# A nanobody against a bacterial stress-response A/B barrel protein

The starting design is a nanobody (VHH) modelled against a bacterial stress-response A/B barrel domain-containing protein. Its framework, CDR1 and CDR2 rest on a helical stretch of the target, while CDR3 reaches past that stretch to the strands.

Target sequence: MTGDTMIKHIVMWRLKKIEGKTKVDSGSKIETEINKLPDLIKEIKALEVGINVNPSERASDVVLVSEFESMEKLKQYQDHPEHLKVVALLQPLTEEVRVVDYEL

Starting design: EVQLVESGGGLVQAGGSLRLSCAASGFTVSDAFMGWYRQAPGKQRVVVASILGDRPRYYPDSVKGRFTISRDNAKNTVYLQMNSLKPEDTAVYYCAKIGNRFNEFAHWGQGTQVTVSS

Backbone model:
Amino acid sequence: MTGDTMIKHIVMWRLKKIEGKTKVDSGSKIETEINKLPDLIKEIKALEVGINVNPSERASDVVLVSEFESMEKLKQYQDHPEHLKVVALLQPLTEEVRVVDYEL
Amino acid sequence: EVQLVESGGGLVQAGGSLRLSCAASGFTVSDAFMGWYRQAPGKQRVVVASILGDRPRYYPDSVKGRFTISRDNAKNTVYLQMNSLKPEDTAVYYCAKIGNRFNEFAHWGQGTQVTVSS
Repeated sequence: MTGDTMIKHIVMWRLKKIEGKTKVDSGSKIETEINKLPDLIKEIKALEVGINVNPSERASDVVLVSEFESMEKLKQYQDHPEHLKVVALLQPLTEEVRVVDYEL
Repeated sequence: EVQLVESGGGLVQAGGSLRLSCAASGFTVSDAFMGWYRQAPGKQRVVVASILGDRPRYYPDSVKGRFTISRDNAKNTVYLQMNSLKPEDTAVYYCAKIGNRFNEFAHWGQGTQVTVSS
């Protein structure tokens, strides 16, 4: 199967401390909004959202682990209107975001 | 340097209308994912409208049908038309250049106050 290299797309969020909200509240919001996406965006081949259970000074709070059939499919996902909606919704919640994309 | 300057806020009675403006420099609004956010005292900043290209992309249910985002490419300006205003719409409103990716920085204006009296 030539050219069938999957792309792993991993995103890690560090969340803002927000008056009247815990990081748990913000993490649940991220988890909820992202978990809607597989039903809406066919390019997503796998998706999992994890909440950090082992806090430390350099820990992230939430992780997305997802898979796509190619970099082109990842780009189509990122440009999808439902993805853009989630990006806009999550901007106020996040302090820092890190991303790695790699071939399987 | 990206700059966003909001204007058009003020005091208005419930049921009234306001039009907010966001003058942009350092980039072209027609190429960007843009949004309006609001933040009430003691509350989290939340998106109330977004636009990419010449099409609005999102309104939350709380403002849908009452708020309209638009742009004027010649003036490099984004607008928020707010109709049928309610006291719960009282907030500081911020214009934002939103990244298309989770890891792109958002750029914010300084905000403009909207106060809706009953």

Numbering runs sequentially along each chain, not by an antibody scheme. Binder F33, Y37, V47, Y58 and I98 together cover target L84, K85, A88, L89, Q91 and P92, and binder Q44 hydrogen-bonds to target K21.

All structures and outcomes here are computed, not measured in a laboratory. Each variant carries a mutation in the binder and is compared with its parent, the best design up to that point.

## CDR3 along the helices and strands

What does R101M do in CDR3?

Prediction: It is disfavored by the calculation. R101 forms a salt bridge with target D79, and both hydrogen-bonds to and packs against target Q78. The variant has no reliable pose, plausibly because methionine offers neither the charge nor the hydrogen-bond donors.

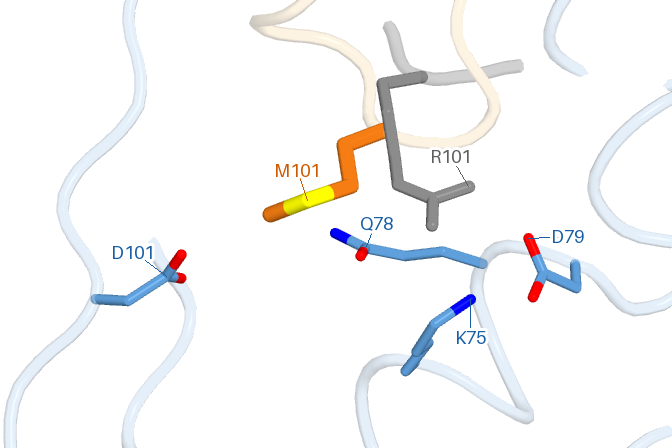
R101M near target K75, Q78, D79 and D101, with the old side chain in gray, the new one in orange and target residues in blue. The close-ups each come from a single predicted structure, whose polar contacts are dashed; the discussion ignores those that don't recur across predictions.

How does A106L, further along CDR3, fare?

Prediction: This mutation is computed to be unfavorable. The alanine methyl rests against target Q91. With leucine the binder cannot be placed with confidence, which suggests limited room there.

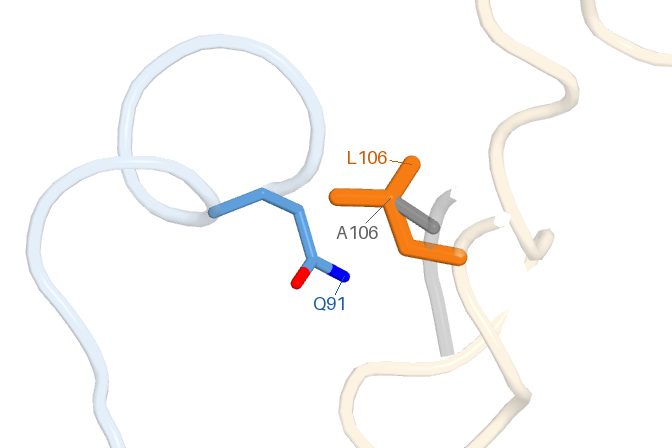
A106L beside target Q91.

What if G99I gives a CDR3 glycine a branched side chain?

Prediction: The change is predicted to be harmful. G99 only grazes target V87, and the variant's placement is uncertain. Isoleucine may crowd the loop or restrict its backbone.

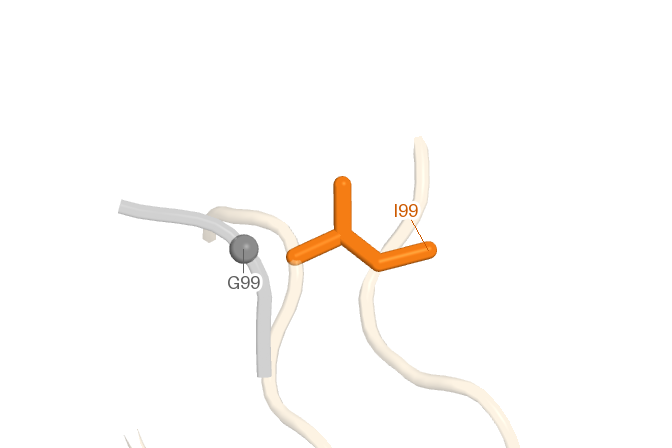
G99I laid onto the parent's pose, with no target residue close enough to draw.

What follows when F102K trades a ring for a positive charge?

Prediction: The calculation strongly disfavors it. F102 nestles between target strand residues V11 and W13 and helix residues H83, V86 and V87. No dependable pose emerges with lysine, whose positive charge is probably costly to bury in this largely nonpolar pocket.

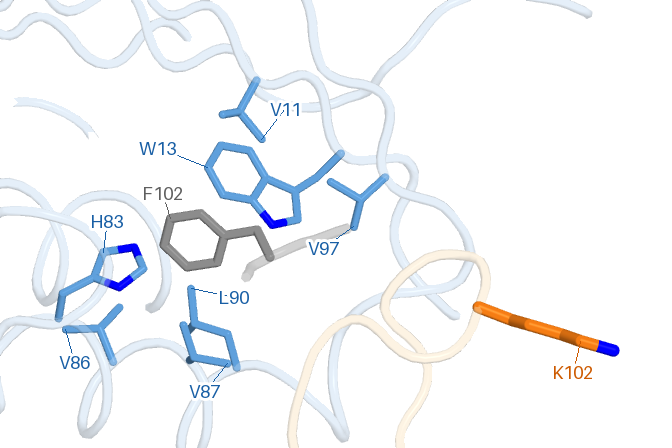
F102K laid onto the parent's pose, among target V11, W13, H83, V86, V87, L90 and V97.

How does the small, polar threonine of A106T compare with alanine?

Prediction: A106T is computed to be unfavorable. Alanine's packing against target Q91 gives way to an uncertain pose, so even a short branched side chain may be too large.

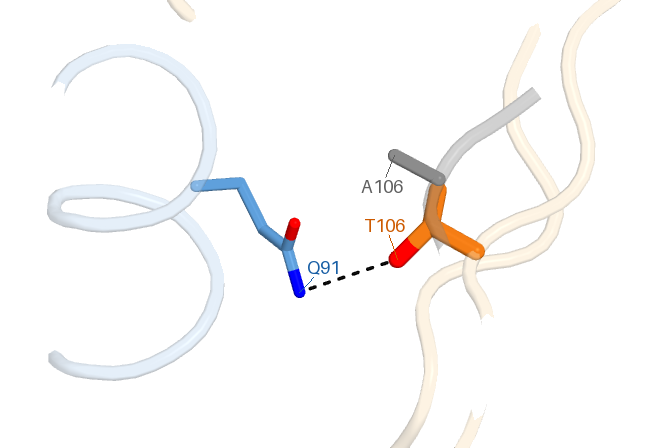
A106T next to target Q91.

What about the longer, flexible side chain of A106Q?

Prediction: It is predicted to be harmful. An amide could in principle hydrogen-bond to target Q91, which alanine touches, but no convincing arrangement appears. Size is the simplest explanation common to leucine, threonine and glutamine.

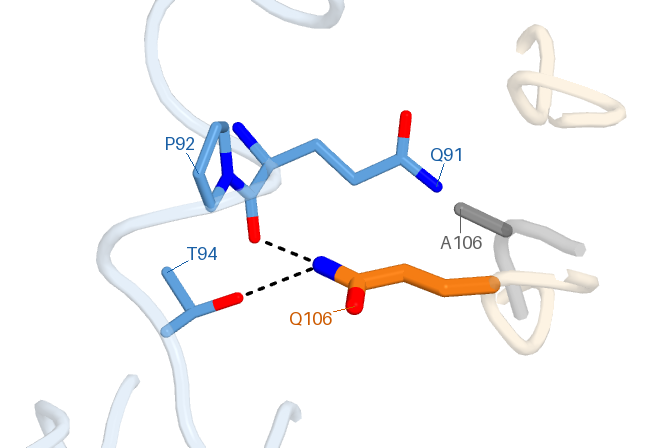
A106Q with target Q91, P92 and T94.

What happens when R101Q keeps polarity but removes the charge?

Prediction: The variant is disfavored by the calculation. Arginine engages target Q78 and D79, whereas glutamine leaves the pose unresolved. Together with R101M, this points to the salt bridge or arginine's reach as important.

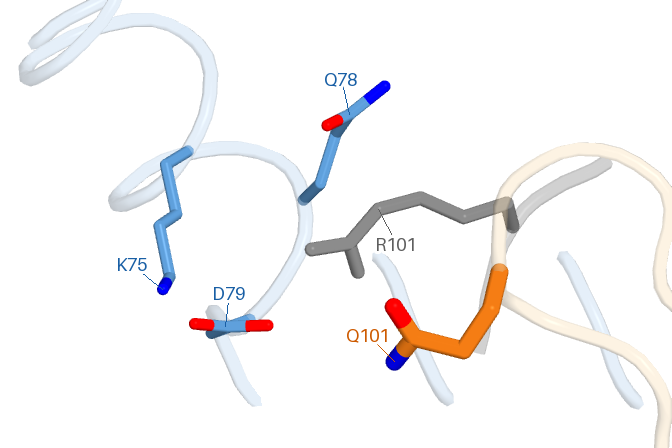
R101Q laid onto the parent's pose, near target K75, Q78 and D79.

What does N103T do where CDR3 meets the target's strands?

Prediction: It is predicted to be harmless but no real gain, so the parent stays. Asparagine touches target V99, and threonine touches both V97 and V99. The wider contact brings no evident advantage.

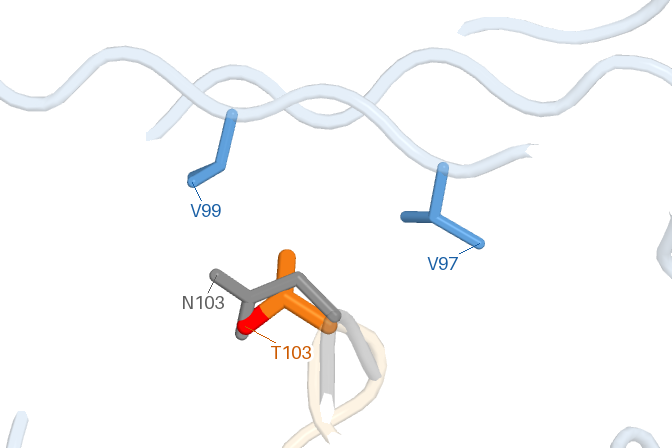
N103T against target V97 and V99.

How does G99A, which adds only a methyl group, fare?

Prediction: It is computed to be about neutral and is not kept. Where glycine brushes target V87, alanine makes a backbone hydrogen bond to target Q91, and binder W108 also gains contact with Q91. Possibly offsetting this, binder R101 loses its hydrogen bond to target Q78, while binder F102 and N103 lose contact with target V86 and V99, respectively.

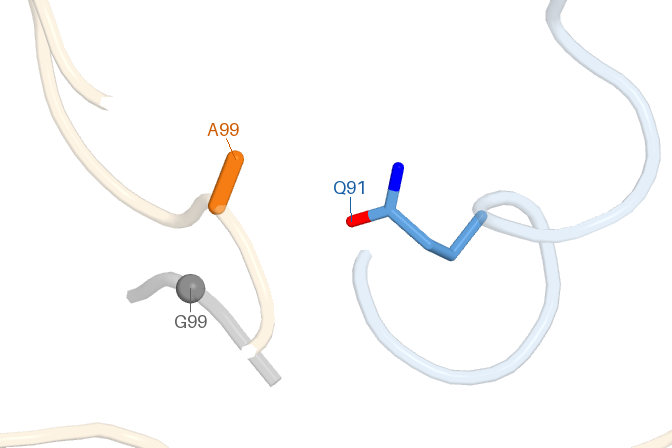
G99A beside target Q91.

What if F102E puts an acid in the pocket?

Prediction: The mutation is predicted to be harmless, with no clear benefit, and F102 stays. Glutamate keeps only target V11 of the ring's packing partners but hydrogen-bonds to target Q78 and H83. These bonds at the pocket's polar edge may make up for the lost packing.

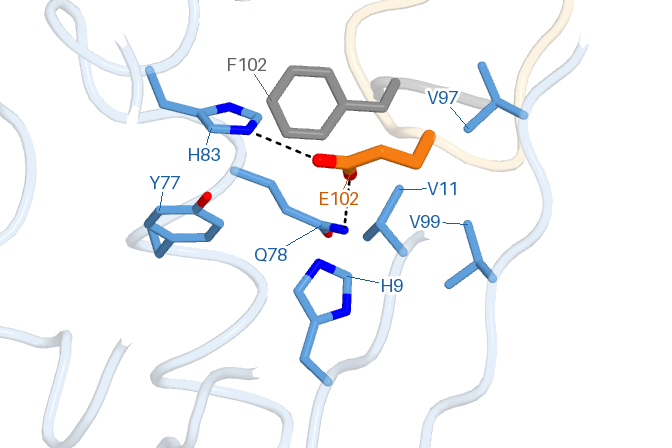
F102E among target H9, V11, Y77, Q78, H83, V97 and V99.

How does the larger ring of F102W compare?

Prediction: It is computed to be unfavorable. Phenylalanine fits between the target's strands and helix, but tryptophan yields no trustworthy pose. The pocket may be too tight for a double ring.

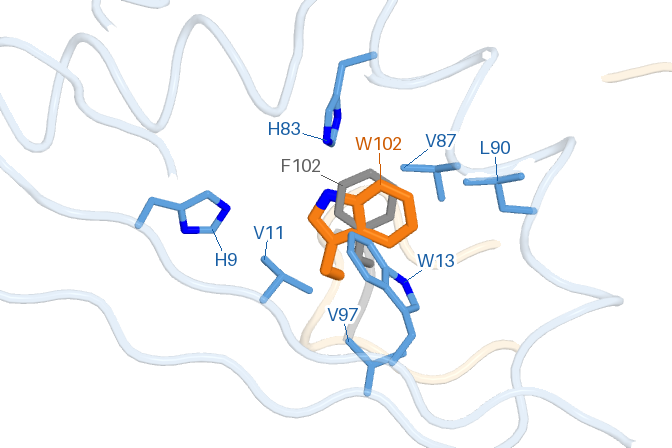
F102W with target H9, V11, W13, H83, V87, L90 and V97.

What does N100R do on the helix-facing part of CDR3?

Prediction: It is strongly favored by the calculation, and this variant becomes the parent. Both asparagine and arginine lie against target L84, so the contacts do not explain the gain. Attraction to nearby target D79 is conceivable, though no salt bridge from R100 is seen.

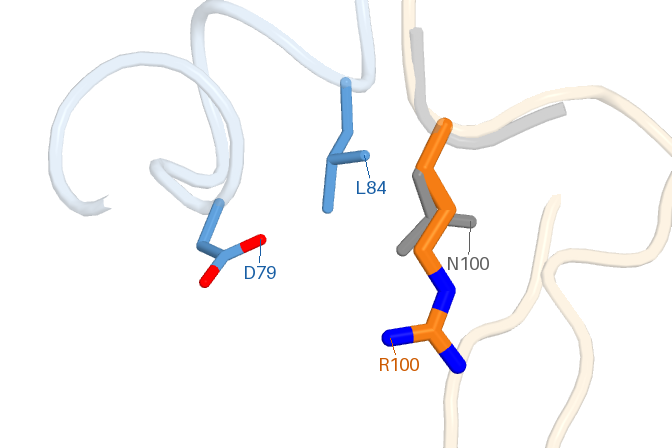
N100R near target D79 and L84.

With R100 in place, what is the effect of N103E?

Prediction: The mutation is predicted to be helpful and is carried forward. Glutamate rests on target V99 just as asparagine does. The negative charge might suit a loop that now carries adjacent arginines, but the contacts reveal no cause.

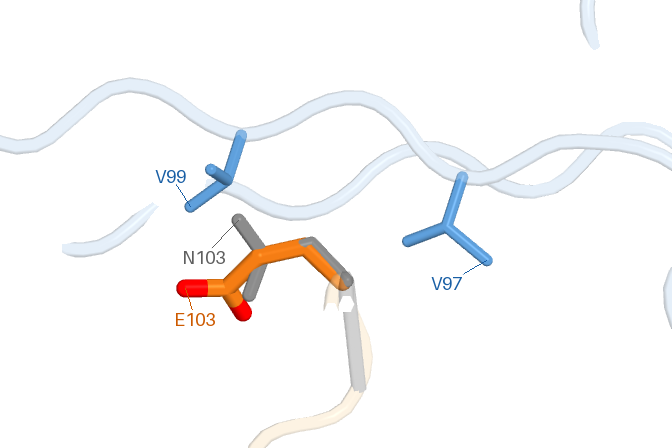
N103E against target V97 and V99.

What happens when F102Y adds a hydroxyl to the ring?

Prediction: The calculation disfavors it. Tyrosine retains the packing against target V11, W13, H83, V86 and V87, while binder Q44 in the framework loses contact with target K21. The hydroxyl may be buried without a partner, or may nudge the whole binder.

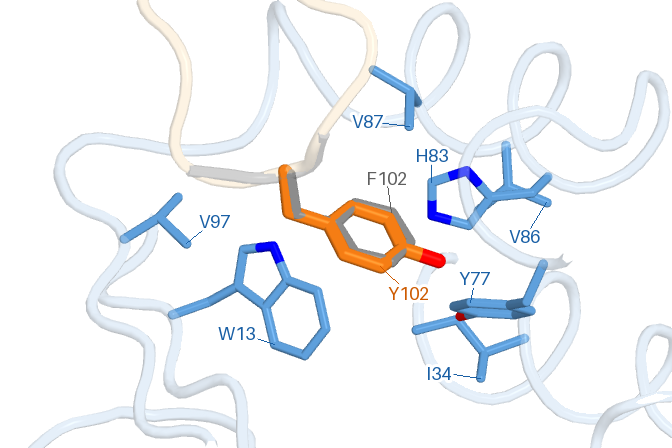
F102Y among target W13, I34, Y77, H83, V86, V87 and V97.

## The return of CDR3 toward the framework

How does E104H fare?

Prediction: It is computed to be unfavorable. E104 makes a backbone hydrogen bond to target Q91, whereas histidine scarcely reaches that residue. Since the bond involves the backbone, the side chain probably acts through the loop's shape.

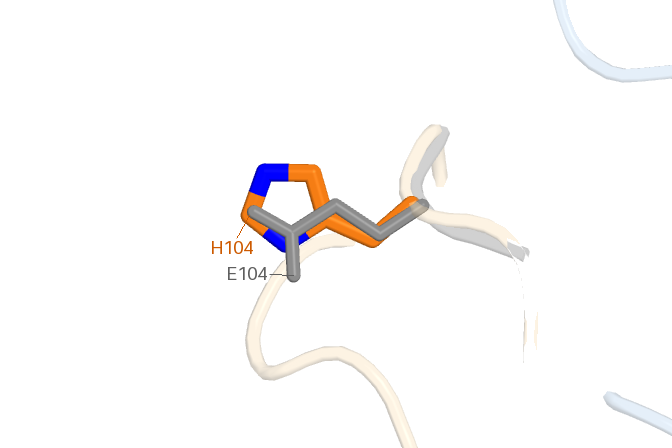
E104H, with no target residue near enough to draw.

What does F105K do one position along?

Prediction: It is favored by the calculation and joins R100 and E103 in the parent. Neither side chain has a lasting contact with the target, but binder I98 gains packing and a backbone hydrogen bond with target Q91. The effect looks indirect: lysine may face solvent more readily and let the loop settle.

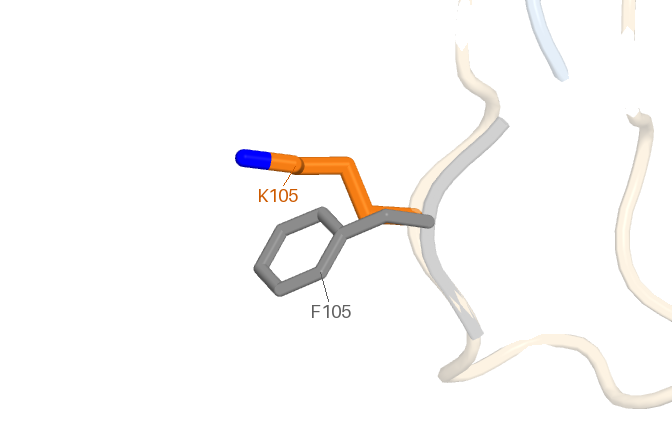
F105K, with no target residue within drawing range.

## The pocket, CDR2 and the strand contact

What if F102M replaces the ring with a flexible nonpolar chain?

Prediction: It is predicted to be very harmful. In this parent, F102 contacts target V11, W13, I34, H83, V86 and V87, and methionine keeps only W13 and H83. It apparently fills the pocket poorly, without the compensating hydrogen bonds of glutamate.

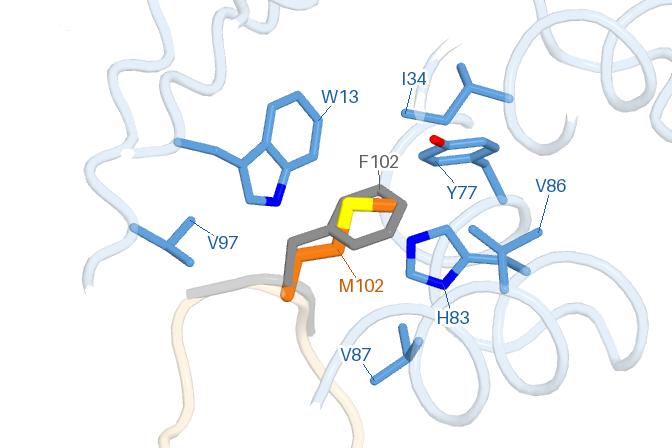
F102M among target W13, I34, Y77, H83, V86, V87 and V97.

What is the effect of Y58I in CDR2?

Prediction: It is computed to make little difference, so Y58 stays. Tyrosine lies across target K85 and L89, while isoleucine reaches only K85, and binder I98 loses its backbone bond to target Q91. In possible compensation, binder R55 hydrogen-bonds to the backbone of target D79, and binder F102 picks up target L90.

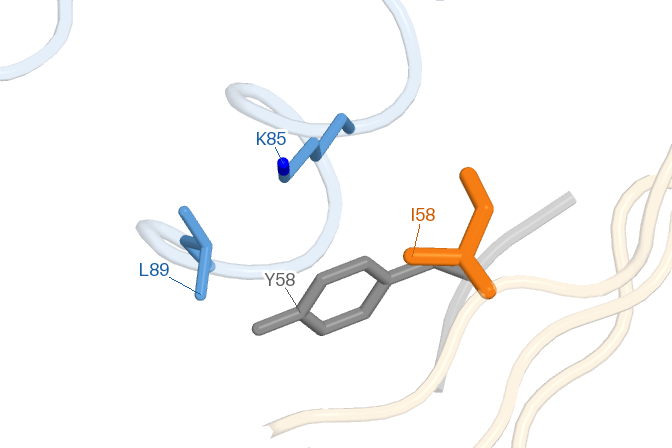
Y58I beside target K85 and L89.

How does E103L, a nonpolar side chain facing the strands, fare?

Prediction: The calculation strongly disfavors it. E103 in this parent touches target V97 and V99. Leucine keeps only V99, and the backbone bond from binder I98 to target Q91 disappears. Asparagine, threonine and glutamate are all accommodated here, so the loop may need a polar residue despite the neighboring valines.

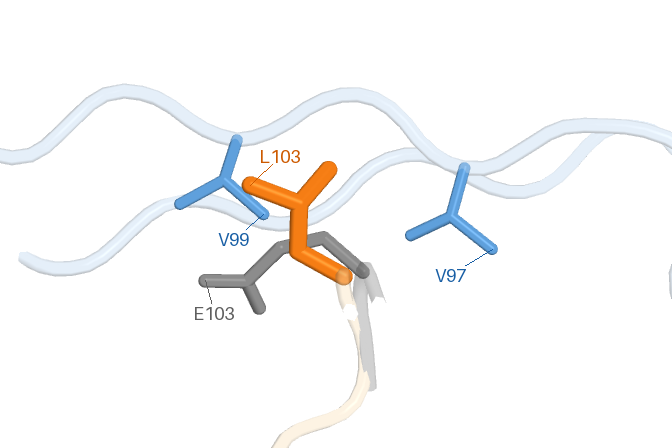
E103L against target V97 and V99.

## The interface as a whole

The best design of the series combines N100R, N103E and F105K. It is strongly favored over the start by the calculation, and its interface is predicted with confidence.

Final design: EVQLVESGGGLVQAGGSLRLSCAASGFTVSDAFMGWYRQAPGKQRVVVASILGDRPRYYPDSVKGRFTISRDNAKNTVYLQMNSLKPEDTAVYYCAKIGRRFEEKAHWGQGTQVTVSS

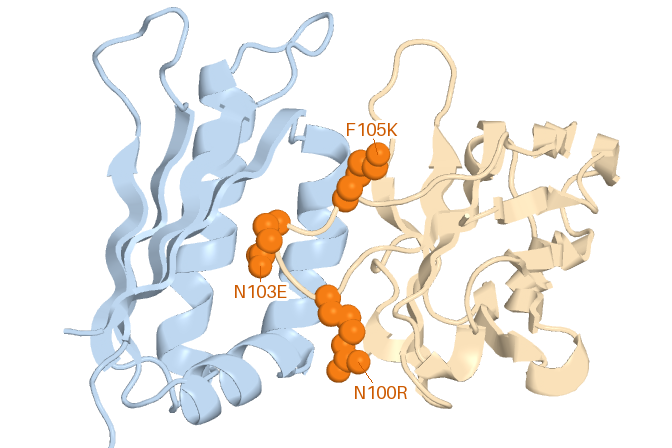
The whole final complex, with the target in pale blue, the binder in pale orange and the side chains that differ from the start as orange spheres.

The predictions favor a binder that covers the target's helical face and reaches into the pocket beside it. Binder F33, Y37, V47, Y58 and I98 supply aromatic and aliphatic packing, and Y37 hydrogen-bonds to the backbone of target A88. Of these, only position 58 is varied, and it tolerates isoleucine.

In CDR3, the predictions favor arginine at 100 over target L84, and arginine at 101 against target Q78 and D79, despite the like charge of target K75 nearby. Phenylalanine at 102 suits the pocket, although glutamate is comparable in the starting design. Glutamates are preferred at 103 and 104 and lysine at 105, perhaps because they support a loop shape whose backbone bonds to target Q91. Small residues suit the remaining spots: glycine or alanine at 99, and alanine at 106.

The predictions argue against bulk at 99 or 106, uncharged replacements at 101, leucine at 103 and histidine at 104. At 102 they disfavor larger rings and, most strongly, lysine and methionine.